The target was a DUF4279 domain-containing protein from Xanthomonadales.

Target sequence: MTDPNNCYAYFAVYDDDLDPSAVSAELGATPTRAWRKGDLDPRRRERRTGKWSLYSRVERTAALEEHLEDVLLQMDANSGAFAAVSHRLGGTMQLVGNFNDIGAGLRVSKTTVSRLAFYGLRLDLDTYYLYSDSRECTG

Starting binder: MEIDFERFGITLSVERFEPDPGDPSESVVRIRVIIPITPEIVEAARNAKSLLIWYDPDTGRIVVILVD

Predicted structure:
Amino acid sequence: MTDPNNCYAYFAVYDDDLDPSAVSAELGATPTRAWRKGDLDPRRRERRTGKWSLYSRVERTAALEEHLEDVLLQMDANSGAFAAVSHRLGGTMQLVGNFNDIGAGLRVSKTTVSRLAFYGLRLDLDTYYLYSDSRECTG
Amino acid sequence: MEIDFERFGITLSVERFEPDPGDPSESVVRIRVIIPITPEIVEAARNAKSLLIWYDPDTGRIVVILVD
């Protein structure tokens, strides 16, 4: 069996004309990952759009809620700039979770919902669940 | 209170990935929920206490509910 949790999260903005250096300067922050449209990925495929992203720093085994809080805390260091860029480009709070237990969920407090709104974010919860043959999972 | 996905602009997708024939590996289910954090959702969450996003394995449904 694999680890029960392998999660991460990041703030991201996407734009076909995105200039990573310009966004970094506007945010006053160094991205975790950033590229221009047309840059090559590690498999030599062209990136379909530009991206600027900032990842959570907590352990992959931590719950999605901890990842979410960590990214928000990083953004809070320059909240006005992050809000401005996010509202302009349509920022996403991306949550990614890999689980062995389908019953896992995400709870977002009303305070955290307000913080997501302040930053103009959509929440993108992307989860992957493992099934064994004995549990019968058909689509 | 369950949230109306269409009213709140919530996108749900479910994808299933099966192992190759003869491979005893586990299948994978991808469940993706995208929630725009609109003023309407903020107001609904303020009147509750939190927003719970949960996959119900008994029904196979994604549930987005406001919890006191």
């Amino acid at each position: 069996m694999t680890d029960p949790n392998n999660c991460y999260a990041y703030f991201a903005v996407y734009d076909d004309d995105l200039d990573p250096s310009a966004v970094s300067a506007e945010l006053g922050a160094t991205p975790t990952r950033a590229w221009r449209k047309g840059d090559l990925d590690p498999r030599r495929r062209e990136r379909r759009t530009g991206k600027w992203s900032l990842y959570s720093r907590v352990e992959r085994t931590a719950a999605l809620e901890e990842h979410l809080e960590d990214v928000l805390l990083q953004m809070d260091a320059n909240s006005g700039a992050f809000a401005a860029v996010s509202h302009r480009l349509g920022g996403t709070m991306q949550l990614v979770g890999n689980f062995n237990d389908i019953g896992a969920g995400l709870r977002v407090s009303k305070t955290t919902v307000s913080r997501l709104a302040f930053y103009g974010l959509r929440l993108d919860l992307d989860t992957y669940y493992l099934y064994s043959d004995s549990r019968e999972c058909t689509g | 209170m369950e949230i109306d996905f269409e009213r709140f602009g919530i996108t749900l997708s479910v994808e299933r990935f099966e192992p190759d024939p003869g491979d005893p590996s586990e299948s994978v289910v991808r469940i993706r929920v995208i929630i725009p954090i609109t003023p309407e959702i903020v107001e609904a969450a303020r009147n509750a206490k939190s927003l719970l996003i949960w996959y119900d394995p008994d029904t196979g449904r994604i549930v987005v509910i406001l919890v006191d």

The structures and binding effects that follow, however plausible, were all computed rather than measured.

## Mutant 1

We began with three binder substitutions: lysine in place of Glu26, glutamate in place of Ile37 and tyrosine in place of Leu52. Predicted binding fell far below that of the starting binder, our working design. Loop residue Ile37 had nestled against the target's Leu116 and Ala117, with a backbone hydrogen bond to Leu121; glutamate reached only Gly120. A charge probably suited that oily patch poorly, though the other substitutions may have contributed.

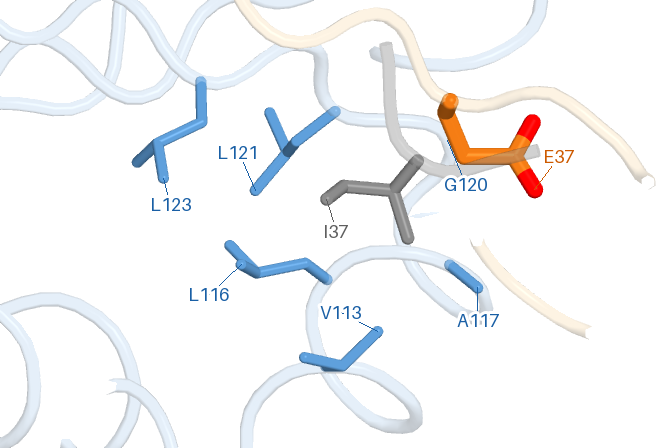
Glutamate in place of Ile37 near the target's Leu116, Ala117 and Gly120, with the old side chain gray, the new one orange and target residues blue. The close-ups each come from a single predicted structure, whose polar contacts are dashed; only those that persist from model to model count as bonds in the text.

## Mutant 2

With tryptophan in place of Arg32, on its second strand, the binder was predicted to engage less strongly than the working design. Arginine had formed a salt bridge with the target's Asp124. Tryptophan offered a hydrogen bond and packing, apparently poor compensation for a positive charge beside Asp124 and Asp126.

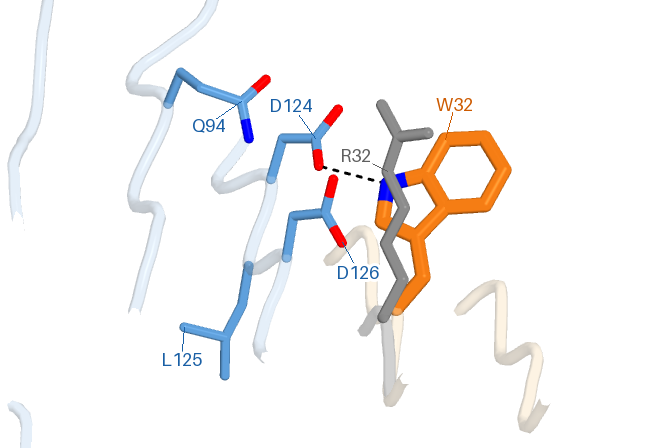
Tryptophan in place of Arg32, with the target's Asp124 and Asp126.

## Mutant 3

Next came methionine in place of Arg30, histidine in place of Arg32 and tryptophan in place of Leu52. Against the working design, this mutant lost heavily on predicted affinity. The salt bridges to the target's Asp126 and Asp124 both vanished, as did Arg30's hydrogen bond to target Tyr128. Uncharged side chains likely served this acidic stretch badly, although no substitution was isolated.

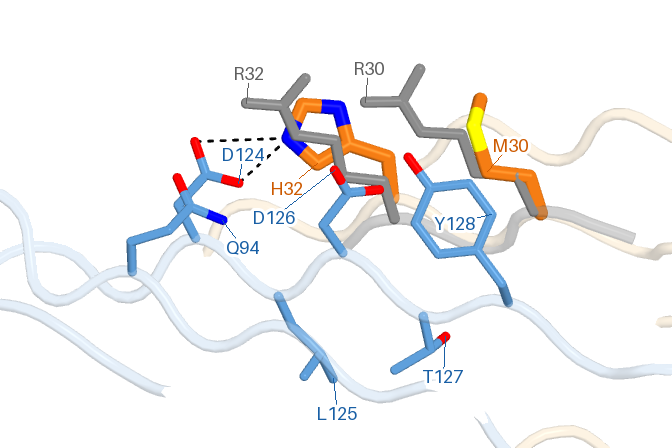
Methionine in place of Arg30 and histidine in place of Arg32, with the target's Asp124, Asp126 and Tyr128.

## Mutant 4

Glutamine in place of Val67, on the binder's fourth strand, left predicted binding about where it was. Packing against the target's Arg107 gave way to a hydrogen bond, seemingly an even trade. We kept valine.

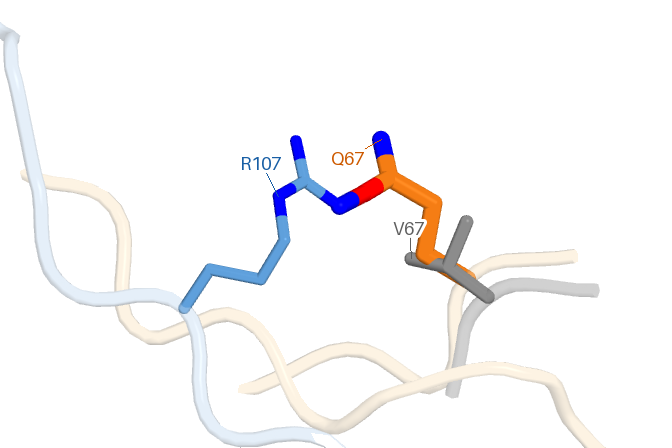
Glutamine in place of Val67, with the target's Arg107.

## Mutant 5

This mutant had glutamine in place of Arg16, glycine in place of Ile31 and phenylalanine in place of Ile35. Its predicted binding trailed the working design's badly. Binder position 16 had no stable contact either way, and Phe35 added packing on target Leu123. Gly31 kept the backbone bonds to target Thr127 but no longer lay against Tyr129. Glycine's flexibility may also have loosened the strand.

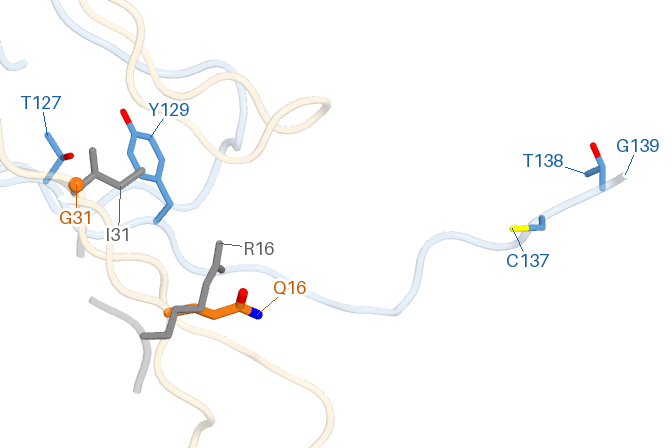
Glycine in place of Ile31 and glutamine in place of Arg16, with target residues including Thr127 and Tyr129.

## Mutant 6

With proline in place of Glu18, arginine in place of Glu26 and methionine in place of Ile35, the binder was expected to engage about as strongly as the working design. Its position 18 stayed uninvolved, Arg26 leaned on target Leu130 instead of Tyr131, and Met35 preserved the backbone bond to target Leu123. None was carried forward.

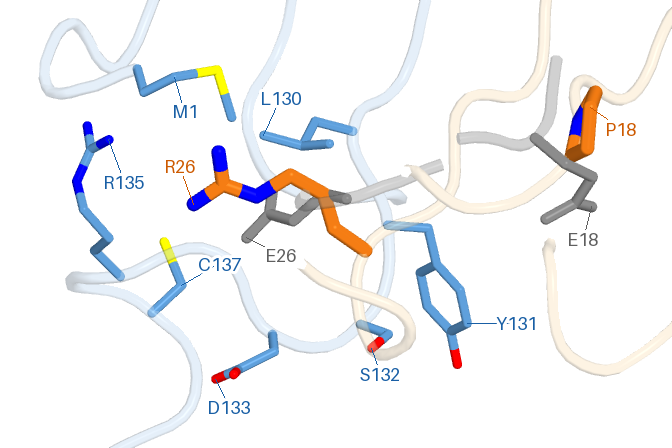
Arginine in place of Glu26 and proline in place of Glu18, with target residues including Leu130 and Tyr131.

## Mutant 7

Glutamine in place of Pro36, at the end of the binder's second strand, lost to the working design on predicted affinity by a wide margin. Proline had only grazed the target's Arg122, whereas glutamine packed against it and hydrogen-bonded to the Leu121 backbone. Those gains did not explain the result. Perhaps proline's rigidity had positioned the following helix, where binder Ala45 now lost contact with target Val113.

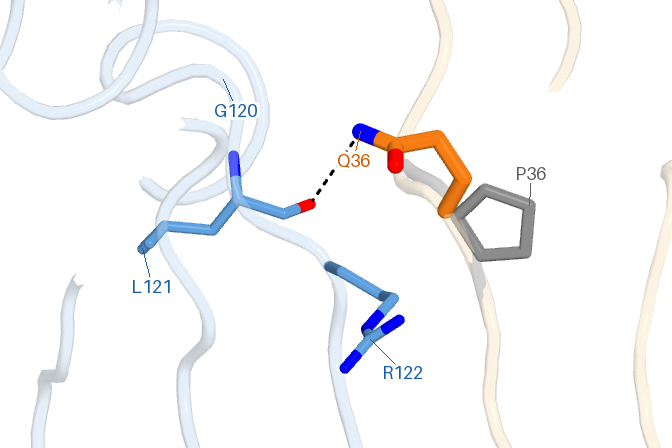
Glutamine in place of Pro36, with the target's Leu121 and Arg122.

## Mutant 8

Together, arginine in place of Val42, histidine in place of Arg46 and isoleucine in place of Ser50 weakened predicted binding. On the binder's helix, Arg42 pressed against target Ala117, while position 46 still just skimmed target Lys110. On the third strand, Ile50 touched target Arg107 without serine's hydrogen bond. The cause could not be singled out.

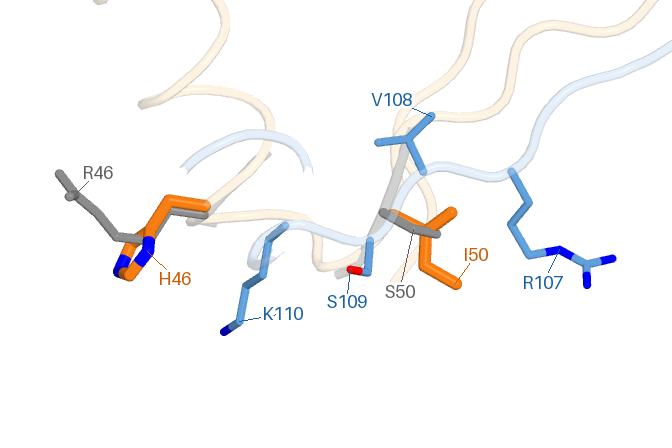
Isoleucine in place of Ser50 and histidine in place of Arg46, with the target's Arg107 and Lys110.

## Mutant 9

With asparagine in place of Glu26, predicted binding resembled the working design's. Glutamate had rested on the target's Tyr131, which asparagine merely brushed, suggesting that this contact mattered little.

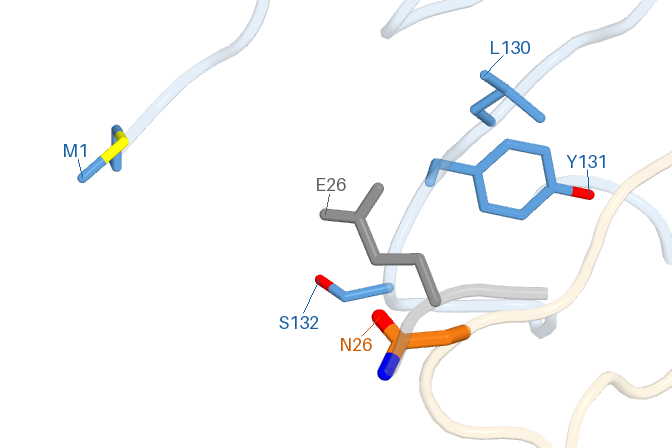
Asparagine in place of Glu26, with the target's Tyr131 and Ser132.

## Mutant 10

Carrying methionine in place of Glu26, methionine in place of Arg32 and glutamine in place of Pro36, the binder engaged less strongly than the working design in the predictions. Its Met26 settled against target Leu130 and Ser132, but Met32 gave up the salt bridge to target Asp124, and Gln36 made only glancing contacts. The outcome fitted the earlier single substitutions at positions 32 and 36.

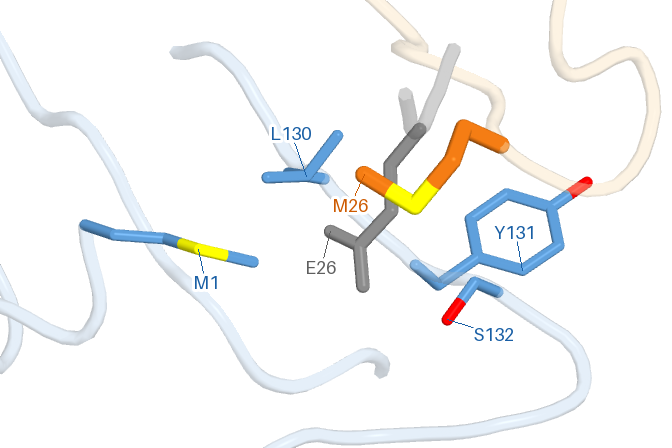
Methionine in place of Glu26, with the target's Leu130 and Ser132.

## Mutant 11

Alanine in place of Glu26 roughly tied with the working design on predicted affinity. It hardly reached the target's Leu130, so a long side chain seemed dispensable here. Glutamate stayed.

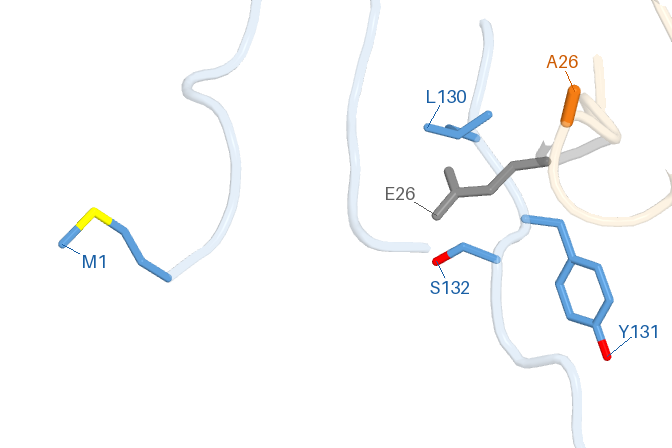
Alanine in place of Glu26, with the target's Leu130 and Tyr131.

## Mutant 12

Lysine in place of Ile41, on the binder's helix, sharply weakened predicted binding. Isoleucine had only lightly touched the target's Val113; lysine made no lasting contact, and binder Ala45 also slipped off Val113. So large an effect suggested that isoleucine's hydrophobic bulk helped seat the helix.

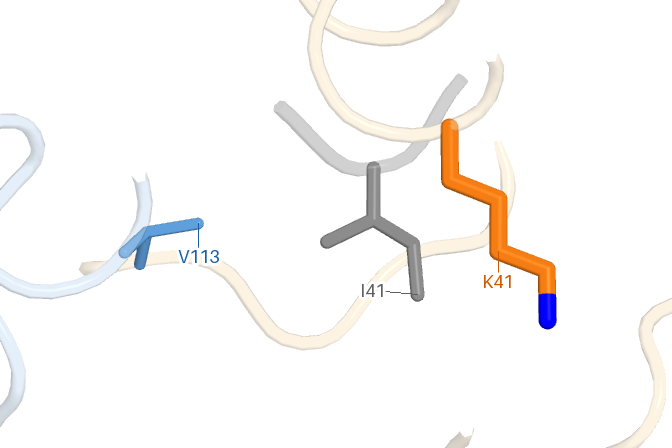
Lysine in place of Ile41, with the target's Val113.

## Mutant 13

With alanine in place of Ser50, predicted binding surpassed the working design's. Alanine still packed against the target's Arg107 but gave up the hydrogen bond, so the contacts did not explain the gain. A small nonpolar group may have been cheaper to bury than a hydroxyl. This mutant became the working design.

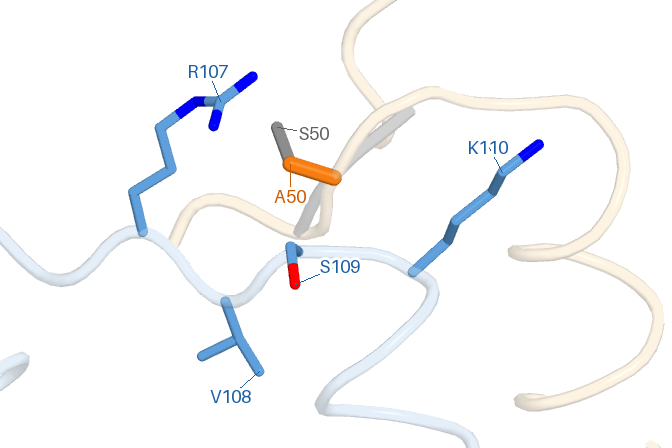
Alanine in place of Ser50, with the target's Arg107.

## Mutant 14

With lysine in place of Glu26, aspartate in place of Ser27 and asparagine in place of Ile41, the binder was predicted to engage far less strongly than the new working design. Its Lys26 stayed peripheral, and Asp27 made a backbone bond with target Tyr131. Asn41 lost the light touch on target Val113, again hinting that a polar residue was unsuitable there.

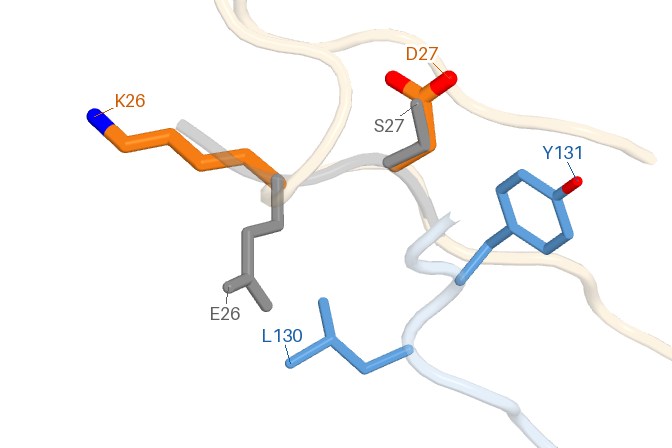
Aspartate in place of Ser27 and lysine in place of Glu26, with the target's Leu130 and Tyr131.

## Mutant 15

We then tried asparagine in place of Arg30, phenylalanine in place of Ile34 and valine in place of Ile35. This mutant lost substantially to the working design on predicted affinity. The binder's Phe34 and Val35 retained their predecessors' contacts. Asn30 hydrogen-bonded to target Asp126 and the Thr127 backbone, but the salt bridge to Asp126 was gone, a likely contributor.

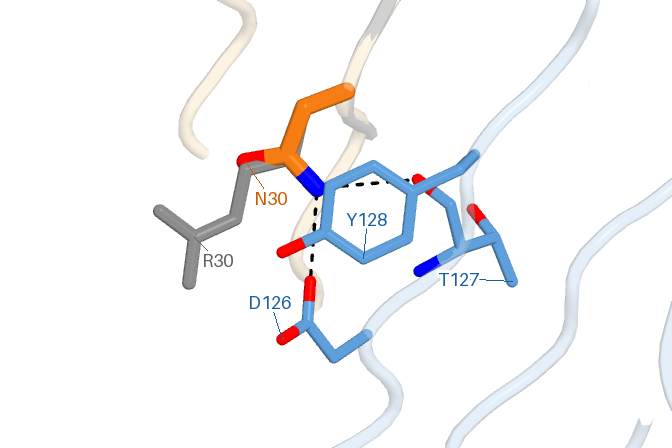
Asparagine in place of Arg30, with the target's Asp126, Thr127 and Tyr128.

## Mutant 16

Asparagine in place of Ser25, valine in place of Ser27 and arginine in place of Trp54 together strengthened predicted binding. Binder Val27 formed a backbone bond with target Tyr131 that the working design lacked, and valine's preference for strands may have steadied the pairing. Asn25 newly brushed target Tyr131 through Asp133, while Arg54 skimmed target Ala104 and Gly105 instead of Gly103. No single substitution could take the credit, and all three were kept.

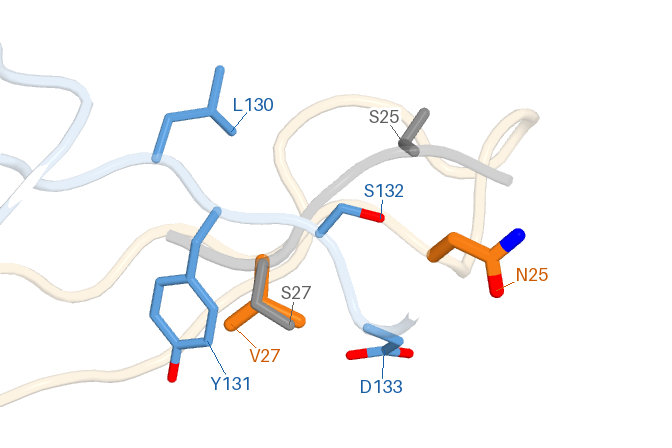
Valine in place of Ser27 and asparagine in place of Ser25, with the target's Leu130 through Asp133.

## What the predictions favored

That mutant, combining Asn25, Val27, Ala50 and Arg54, was the best overall, with a confidently modelled interface and much stronger predicted binding than the starting binder.

Final binder: MEIDFERFGITLSVERFEPDPGDPNEVVVRIRVIIPITPEIVEAARNAKALLIRYDPDTGRIVVILVD

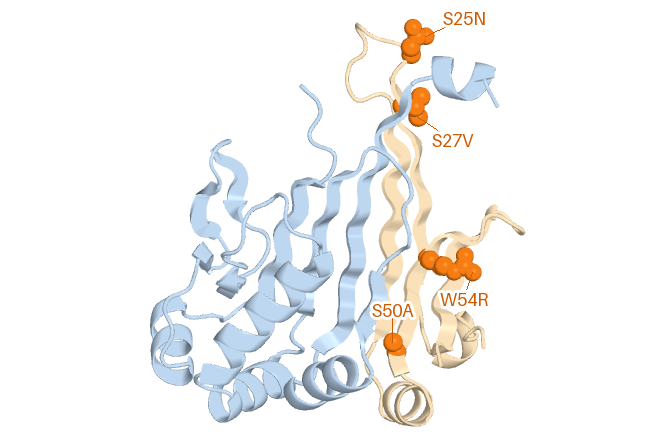
The final complex, with the target pale blue, the binder pale orange and side chains that differ from the start as orange spheres.

The predictions favored two backbone pairings: binder residues 27 to 35 along the target's Tyr131 to Leu123, and binder residues 49 to 53 along its Lys110 to Leu106. On the binder, they favored arginines at 30 and 32 facing the target's aspartates, hydrophobic side chains at 31, 37 and 41, proline at 36, and small, nonpolar alanine at 50. Positions 26 and 67 looked tolerant. The things to avoid appeared to be removing either arginine's charge, putting glycine in the paired strand, placing polar groups at 37 or 41 beside the target's helix, and trading Pro36 for an extra hydrogen bond.